The target is an ECF-type sigma factor from Sphingomonadaceae, or possibly a single domain of one. The binder, an antibody Fv, sits on a mostly helical site where hydrophobic side chains lie among acidic and basic ones.

Target sequence: MNDSHDPALLERLEDALLRLPRIQRDIFLAVRLDALSYGEIAERTGLTKRQVERLFAKALGNFSRNLRDPLRQRWRRWLR

Starting antibody: VH: QVQLQESGPGLVKPSETLSLTCTVSGFSMLLYEWHWVRQAPGKGLEWLGVILPRGRTNYNTPFTSRLTISVDTSKNQFSLKLSSVTAADTAVYYCARFQFESLEHWGQGTLVTVSS VL: EIVLTQSPDFQSVTPKEKVTITCRASQSVSNYLHWYQQKPDQSPKLLIKHATQRMSGIPSRFSGSGSGTDFTLTINSLEAEDAATYYCQQMYGDIFTFGQGTKLEIK

The predicted pose of the binder on its target:
């Protein structure tokens, strides 16, 4: 299996990322998609390296939660 | 590292539609903001517009009736169409990606000449 | 629309001298003012973000100052490779705009 992603999975991942606070999303994308170091992100954002590390950790936690609890699941449960 | 590259016809006839494509290396185009900027020969930079996450667009005022920016995620491309062109639309066209509140990544630019 | 007016439009400068370029905005842009350098036949290169934040790899002779409506780019000891056109850009409003550019040449 490789670079070809399931469209439904991609949409779910994208939605979970777009529900992050903007700074957390920007840092997440910079680390995971752009392969930037925390130091490089700090230089580009004006944040300290520690602030970047903390925001990335928050982004990971919020991303996980967004994946586990999509809005559609709450609507479906309520209807049943 | 993200890389952007513009492509399209270098010559367009007056009154026709200028059409360009920016090919992007990387993933998840719908997570980023993608911009078009142009520069007429010997002139300054002019911002044309942006496509935002989930496909919303915002265009510079003079272009609202003629400009369309779109994205094709299956090809990792976003595109510009500018209708009813005149010689005033002759320019180098750049695509760029917004990151951390600025345009940090630019394509090389492609010259489009509007001429009979 | 937020208009950015740069001064001067053109300057011929001797190496090692100090160069000052100004950018005035028609209304406040807070610190959402960026500076770009563009050499002939090249894409613009981001020099300074948010009025004062020098990007990685940019020599320390470049500095930016200002906020609100009045901004300055300073090159403290001009070098030959600094011959280029410099643009300010605001990203505060819904419509982004560039200044008209300042071309620097070496005497």
């Amino acid at each position: 299996m490789n670079d070809s992603h399931d469209p439904a999975l991609l949409e779910r991942l994208e939605d979970a990322l777009l529900r992050l606070p903007r700074i957390q999303r920007d840092i997440f994308l910079a680390v995971r998609l752009d392969a930037l170091s925390y130091g490089e992100i700090a230089e580009r954002t004006g944040l300290t390296k520690r602030q970047v590390e903390r925001l990335f950790a928050k982004a990971l936690g919020n991303f996980s939660r967004n994946l586990r609890d999509p809005l559609r699941q709450r609507w479906r449960r309520w209807l049943r | 590292q993200v890389q952007l590259q513009e492509s399209g016809p270098g010559l367009v006839k007056p009154s026709e539609t200028l059409s360009l494509t920016c090919t992007v290396s990387g993933f998840s185009m719908l997570l980023y903001e993608w911009h078009w900027v142009r520069q007429a020969p010997g002139k300054g930079l002019e911002w044309l517009g942006v496509i935002l996450p989930r496909g919303r667009t915002n265009y510079n005022t003079p272009f609202t009736s003629r400009l369309t920016i779109s994205v094709d995620t299956s090809k990792n491309q976003f595109s510009l169409k500018l209708s009813s062109v005149t010689a005033a639309d002759t320019a180098v066209y750049y695509c760029a990606r917004f990151q951390f509140e600025s345009l940090e990544h630019w394509g090389q630019g492609t010259l489009v000449t509007v001429s009979s | 629309e937020i208009v950015l007016t740069q001064s001067p439009d053109f300057q011929s400068v001797t190496p090692k001298e100090k160069v000052t370029i100004t950018c005035r905005a028609s209304q406040s842009v807070s610190n959402y003012l960026h500076w770009y350098q563009q050499k002939p036949d090249q894409s613009p290169k981001l020099l300074i973000k948010h009025a004062t934040q020098r990007m990685s790899g940019i020599p320390s002779r470049f500095s930016g100052s200002g906020s609100g409506t009045d901004f300055t780019l300073t090159i403290n000891s001009l070098e030959a490779e600094d011959a280029a056109t410099y643009y300010c850009q605001q990203m505060y409003g819904d419509i982004f705009t560039f200044g008209q550019g300042t071309k620097l040449e070496i005497k």

Residues are numbered sequentially along each chain, not by an antibody scheme. Every structure and binding effect described here is computed, not measured. Each step edits the template, meaning the best design so far.

## Step 1: heavy-chain p.Tyr32Phe

Heavy-chain Tyr32, in CDR-H1, rests against target Leu29. Does p.Tyr32Phe weaken binding?

No, predicted binding looks unaffected, and the template stays. Phenylalanine touches target Leu29 and Leu33, while heavy-chain Leu30 picks up target Glu14. The ring seems sufficient here without its hydroxyl.

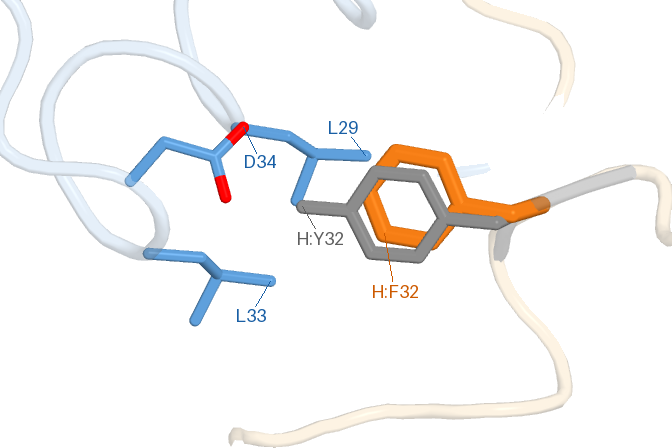
Heavy-chain p.Tyr32Phe, with the old side chain in gray, the new one in orange, and target Leu29, Leu33 and Asp34 in blue. In every panel, a dashed line is a polar contact in that particular model; the description keeps to bonds found in a majority of the models.

## Step 2: heavy-chain p.Phe100Arg

Heavy-chain Phe100, in CDR-H3, nestles among target Asp26, Ile27, Ala30, Ile41, Arg44 and Thr45. Does binding survive p.Phe100Arg intact?

No, it is predicted to weaken greatly, so Phe100 stays. The variant cannot be placed reliably on the target. This largely nonpolar pocket probably accommodates a charged side chain poorly.

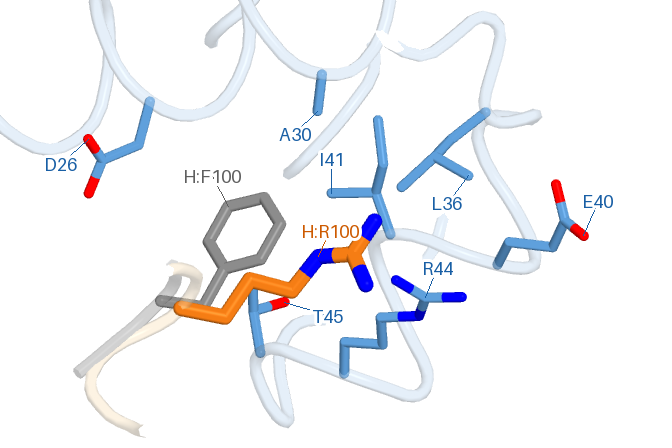
Heavy-chain p.Phe100Arg laid onto the earlier design's pose, near target Asp26, Ala30, Ile41 and Arg44.

## Step 3: light-chain p.Gln53Phe

Light-chain Gln53, in CDR-L2, only grazes target Arg44, Thr45 and Gly46. Compare the p.Gln53Phe variant with the template: which should bind more tightly?

The variant is predicted to, and it becomes the template. Its ring lies against all three residues, although heavy-chain Phe27 eases away from target Leu33. A hydrophobic side chain likely covers this helix end better than a polar amide does.

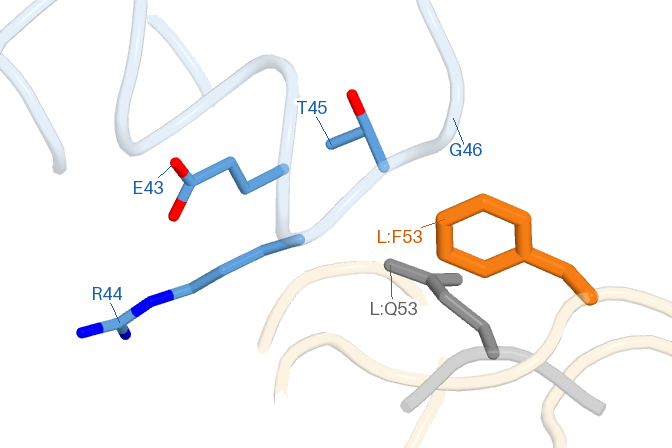
Light-chain p.Gln53Phe beside target Glu43, Arg44, Thr45 and Gly46.

## Step 4: light-chain p.Met91Ile

Light-chain Met91, in CDR-L3, makes no lasting contact with the target. What would you expect p.Met91Ile to do to binding, if anything?

Strengthen it, according to the prediction, and the edit is carried forward. Isoleucine has no consistent target contact either, though heavy-chain Ser28 gains a hydrogen bond to target Glu14. The effect may be indirect, and the contacts do not establish its cause.

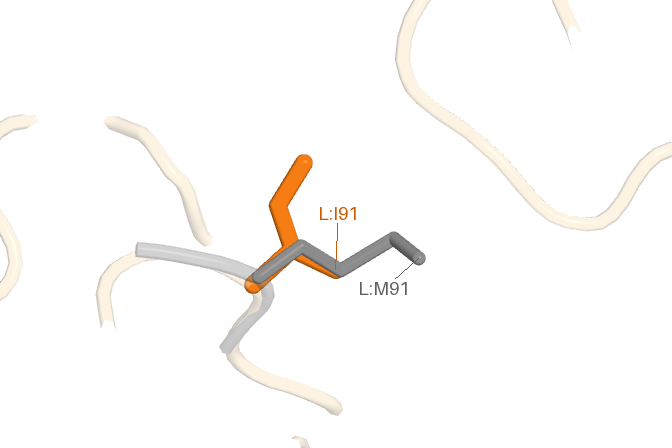
Light-chain p.Met91Ile, with no target residue close enough to draw.

## Step 5: heavy-chain p.Phe27Trp

Heavy-chain Phe27, in CDR-H1, now just brushes target Leu33. Would swapping the template for the p.Phe27Trp variant improve binding?

No, it is predicted to be a lateral change, and Phe27 stays. Tryptophan settles against target Leu33. Meanwhile heavy-chain Tyr32 and Gln99 lose hydrogen bonds to target Asp34, and Gln99 turns to target Asp26. The gains and losses may cancel.

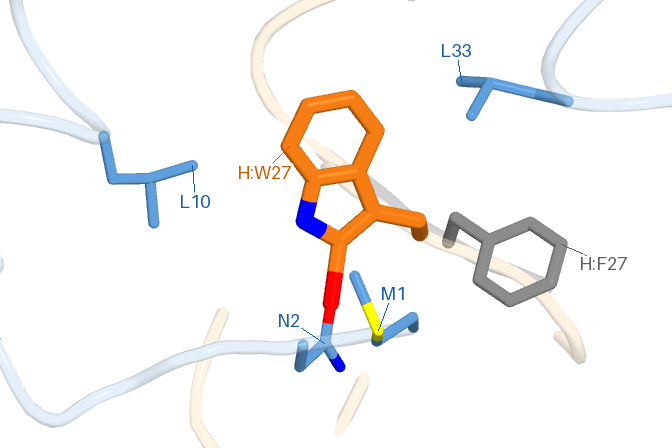
Heavy-chain p.Phe27Trp near target Met1, Asn2, Leu10 and Leu33.

## Step 6: light-chain p.Lys49Tyr

Light-chain Lys49, a framework residue, hydrogen-bonds to the backbone of target Arg44. In terms of binding, is p.Lys49Tyr an improvement or a regression?

A predicted regression, so lysine stays. Tyrosine bonds to the target backbone from Arg44 to Gly46 and leans on Arg44 and Thr45. However, light-chain Phe53 loses target Thr45 and Gly46, and heavy-chain Tyr32 loses target Leu33. The two light-chain rings may compete for one surface.

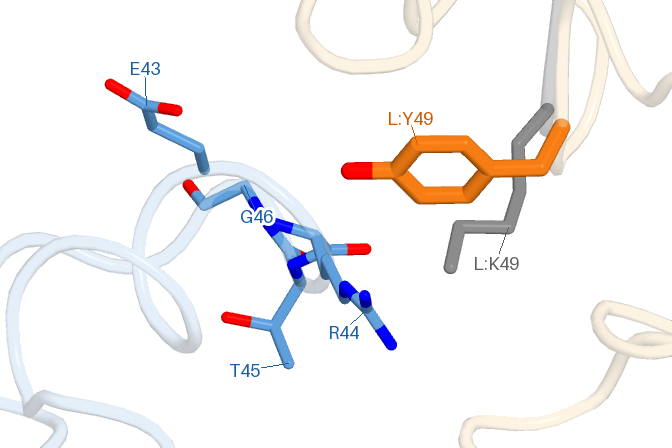
Light-chain p.Lys49Tyr beside target Glu43, Arg44, Thr45 and Gly46.

## Step 7: heavy-chain p.His105Glu

Heavy-chain His105, in CDR-H3, hydrogen-bonds to target Arg44. Does p.His105Glu weaken binding?

No, computed binding is about the same, and histidine stays. Glutamate forms a salt bridge with target Arg44, perhaps adding little because heavy-chain Glu104 already supplies one. Elsewhere, light-chain Phe96 meets target Arg80, but heavy-chain Arg54 nears the like charge of target Arg76, and heavy-chain Tyr32 loses its bond to target Asp34.

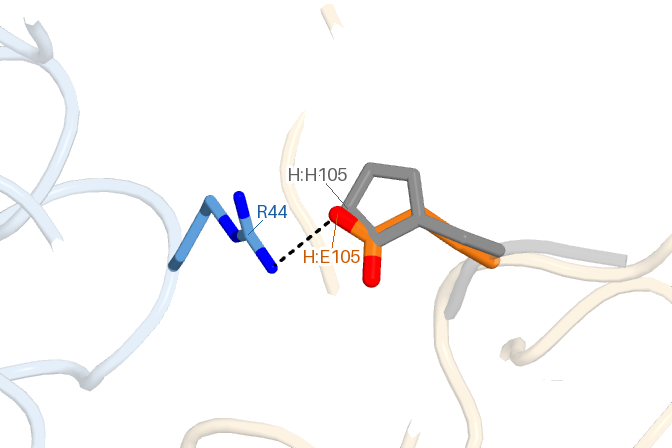
Heavy-chain p.His105Glu beside target Arg44.

## Step 8: heavy-chain p.Arg56Leu

Heavy-chain Arg56, in CDR-H2, has no stable partner on the target. Does binding survive p.Arg56Leu intact?

No, modelled binding weakens, and arginine stays. Leucine finds no partner either. Heavy-chain Ser28 loses its bond to target Glu14, and heavy-chain Tyr32 slips off target Leu33. These shifts suggest an indirect effect but do not explain it.

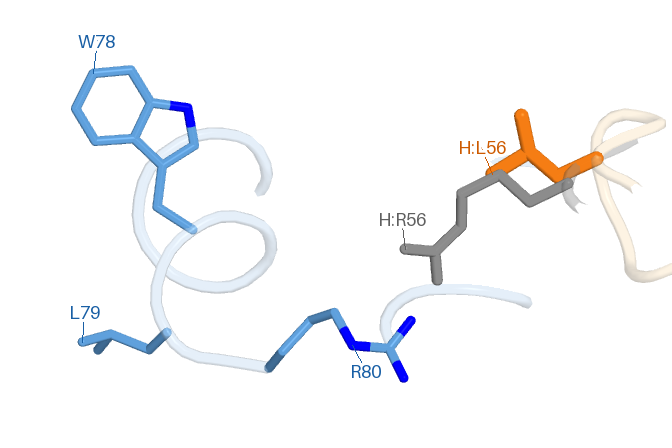
Heavy-chain p.Arg56Leu with target Trp78, Leu79 and Arg80.

## Step 9: heavy-chain p.Ser28Gly

Heavy-chain Ser28, in CDR-H1, hydrogen-bonds to target Glu14. Which should bind more tightly, the p.Ser28Gly variant or the template?

The variant, by prediction, and it becomes the template. Glycine gives up that bond and only skims target Leu33. Heavy-chain Gln99 turns to target Asp26, and both it and heavy-chain Tyr32 lose bonds to target Asp34. The same rearrangement brings no net gain in step 5, so the benefit may instead come from glycine's backbone freedom.

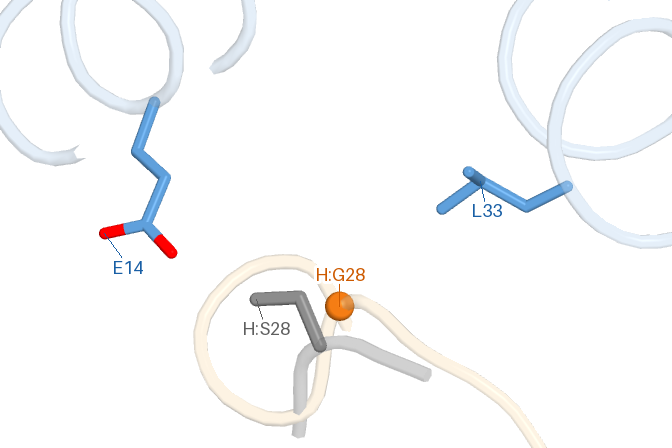
Heavy-chain p.Ser28Gly with target Glu14 and Leu33.

## Step 10: heavy-chain p.Phe100Asn

Heavy-chain Phe100 now contacts target Ile23, Asp26, Ile27, Ala30, Ile41 and Thr45, and its backbone bonds to that aspartate. What would you expect p.Phe100Asn to do to binding?

Weaken it sharply, the prediction says, so Phe100 stays. No dependable bound arrangement emerges. Since neutral asparagine and charged arginine both fare so badly, the likely common cause is the loss of a large hydrophobic ring from the pocket.

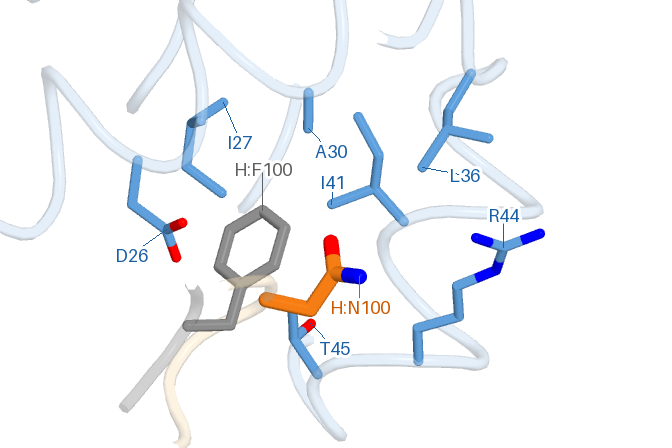
Heavy-chain p.Phe100Asn among target Asp26, Ile27, Ala30, Ile41 and Thr45.

## Step 11: light-chain p.Phe53Leu

Light-chain Phe53 covers target Thr45 and Gly46. Would adopting p.Phe53Leu improve binding?

No, the prediction is a sideways move, and phenylalanine stays. Leucine covers the same two residues. Together with step 3, this suggests that the position benefits from hydrophobic bulk, aromatic or not.

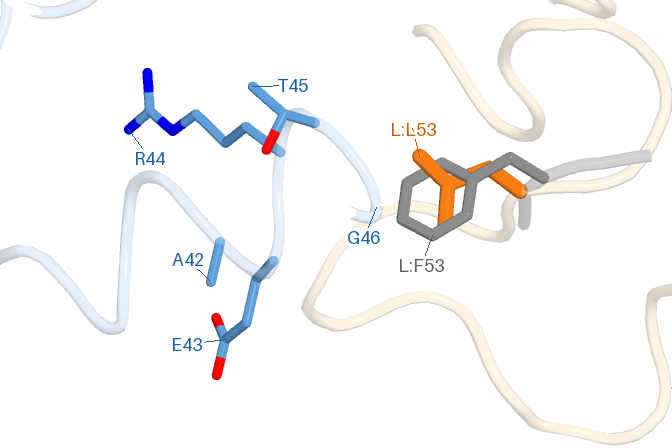
Light-chain p.Phe53Leu beside target Ala42 through Gly46.

## Step 12: light-chain p.Ser56Gly

Light-chain Ser56, in CDR-L2, hydrogen-bonds to target Glu43. Is p.Ser56Gly an improvement or a regression?

Neither; predicted binding is on par, and serine stays. Glycine bonds to target Glu43 backbone to backbone, which may replace the serine's contribution. Heavy-chain Glu104 also presses against target Arg44 and light-chain Phe53 against target Glu43, while heavy-chain Tyr32 leaves target Leu33.

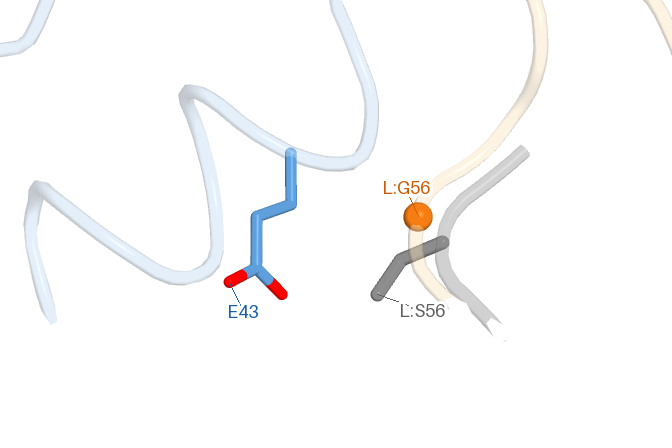
Light-chain p.Ser56Gly beside target Glu43.

## Step 13: heavy-chain p.Leu30Val

Heavy-chain Leu30, in CDR-H1, lies against target Glu14. Does p.Leu30Val weaken binding?

No, modelled binding looks unchanged, and the template stands. Valine keeps that contact, though heavy-chain Tyr32 loses target Leu33. A shorter nonpolar side chain apparently reaches far enough.

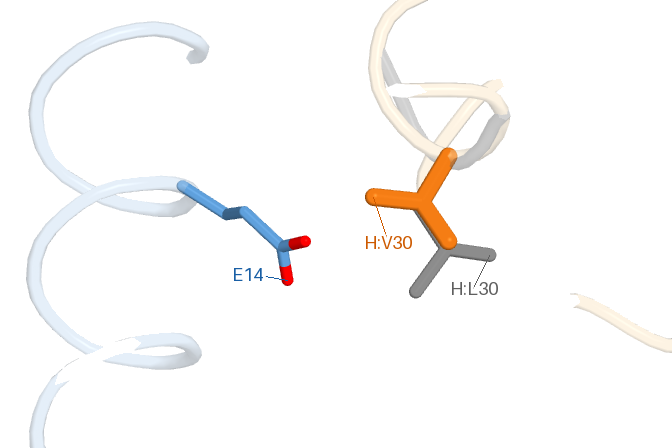
Heavy-chain p.Leu30Val beside target Glu14.

## Step 14: heavy-chain p.Arg97Ile

Heavy-chain Arg97, in CDR-H3, forms a salt bridge with target Asp34. Does binding survive p.Arg97Ile intact?

No, predicted binding falls steeply, and arginine stays. Isoleucine makes no lasting target contact, and heavy-chain Leu30, Tyr32 and Gln99 each lose an interaction. Heavy-chain Arg54 gains a salt bridge to target Glu11 and heavy-chain Phe100 meets target Arg44, but these apparently cannot replace the lost charge pair.

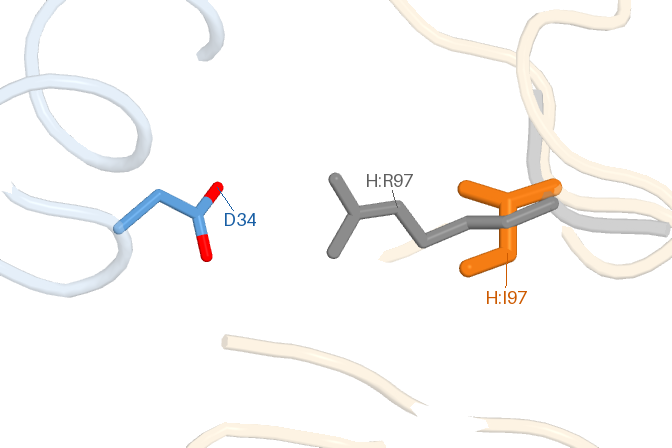
Heavy-chain p.Arg97Ile near target Asp34.

## Step 15: heavy-chain p.Arg97Tyr

The edit p.Arg97Tyr replaces the same heavy-chain partner of target Asp34 with a large side chain capable of hydrogen bonding. Which should bind more tightly, variant or template?

The template, by a wide predicted margin, so it stays. Tyrosine finds no stable hold on the target. Heavy-chain Tyr32 and Gln99 bond to target Asp34 instead, giving up target Leu33 and Asp26 respectively. Neutral hydrogen bonds seem a poor substitute for arginine's positive charge.

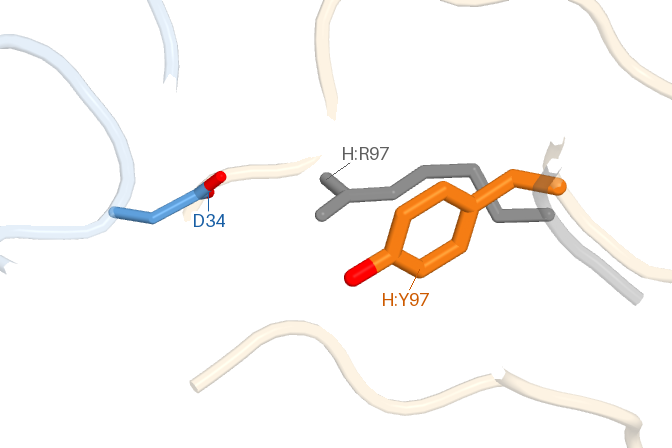
Heavy-chain p.Arg97Tyr near target Asp34.

## Step 16: heavy-chain p.Gln99Phe

Heavy-chain Gln99, in CDR-H3, rests on target Asp26 and bonds to its backbone. What would you expect p.Gln99Phe to do to binding?

Probably nothing, by prediction, and glutamine stays. The ring contacts target Asp26, Leu29 and Ala30, but the backbone bond goes and, among other shifts, heavy-chain Phe98 leaves target Arg22. The added packing may merely offset those losses.

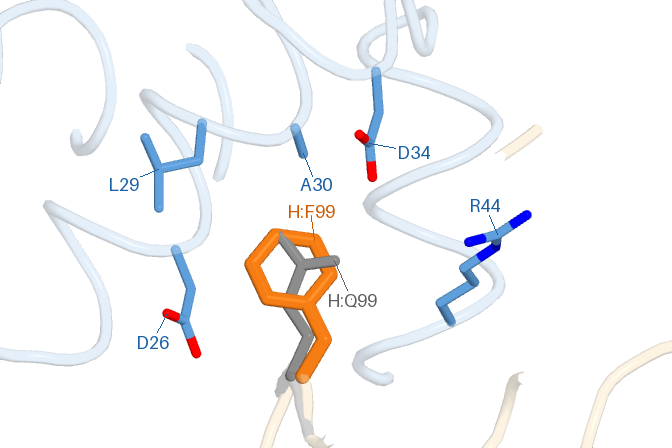
Heavy-chain p.Gln99Phe among target Asp26, Leu29, Ala30, Asp34 and Arg44.

## Step 17: heavy-chain p.Gln99Ser

The edit p.Gln99Ser shortens the heavy-chain residue that touches and bonds to target Asp26. Would swapping the template for this variant improve binding?

No, it is computed to be a lateral change, and the template stands. Serine scarcely reaches target Asp26. With glutamine, phenylalanine and serine performing alike, this side chain probably contributes little overall.

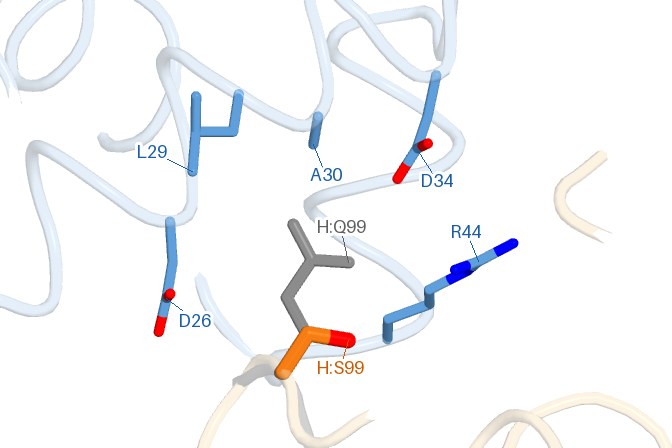
Heavy-chain p.Gln99Ser among target Asp26, Leu29, Ala30, Asp34 and Arg44.

## The resulting design

The best design carries light-chain p.Gln53Phe + p.Met91Ile and heavy-chain p.Ser28Gly. It is predicted to bind far better than the starting antibody, and its interface is modelled with confidence.

Final antibody: VH: QVQLQESGPGLVKPSETLSLTCTVSGFGMLLYEWHWVRQAPGKGLEWLGVILPRGRTNYNTPFTSRLTISVDTSKNQFSLKLSSVTAADTAVYYCARFQFESLEHWGQGTLVTVSS VL: EIVLTQSPDFQSVTPKEKVTITCRASQSVSNYLHWYQQKPDQSPKLLIKHATFRMSGIPSRFSGSGSGTDFTLTINSLEAEDAATYYCQQIYGDIFTFGQGTKLEIK

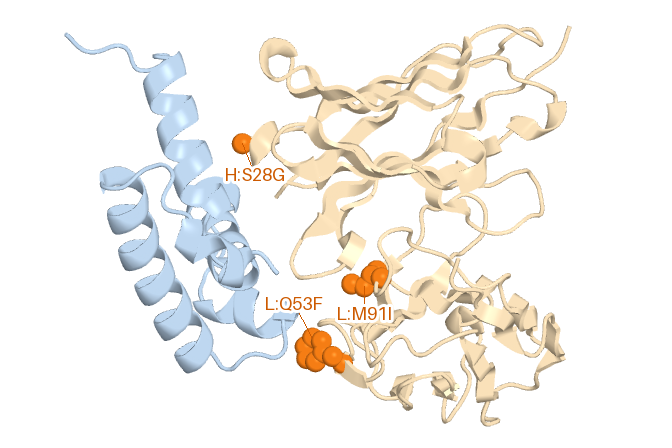
The whole final complex, with the target in pale blue, the antibody in pale orange and the side chains that differ from the start as orange spheres.

## What this target wants

Above all, the predictions favor keeping two heavy-chain residues: Phe100, a large hydrophobic ring in the pocket around target Ile27, Ala30 and Ile41, and Arg97, a positive charge opposite target Asp34. They also favor phenylalanine or leucine at light-chain position 53, over target Thr45 and Gly46, with light-chain Lys49 nearby. Heavy-chain Gly28 and Arg56 and light-chain Ile91 are preferred for reasons the contacts leave unclear.

The modelled interface also includes heavy-chain Leu31 on target Leu17, Leu18 and Leu29, and salt bridges from heavy-chain Glu33, Arg54 and Glu104 to target Arg22, Asp15 and Arg44 respectively, although no step tests these residues. Heavy-chain positions 27, 30, 32, 99 and 105 and light-chain position 56 accept the substitutions tried, without predicted gain.

The predictions argue against polar or charged replacements for heavy-chain Phe100, uncharged ones for heavy-chain Arg97, leucine at heavy-chain position 56, and tyrosine at light-chain position 49, whose new contacts appear to come at a neighbor's expense.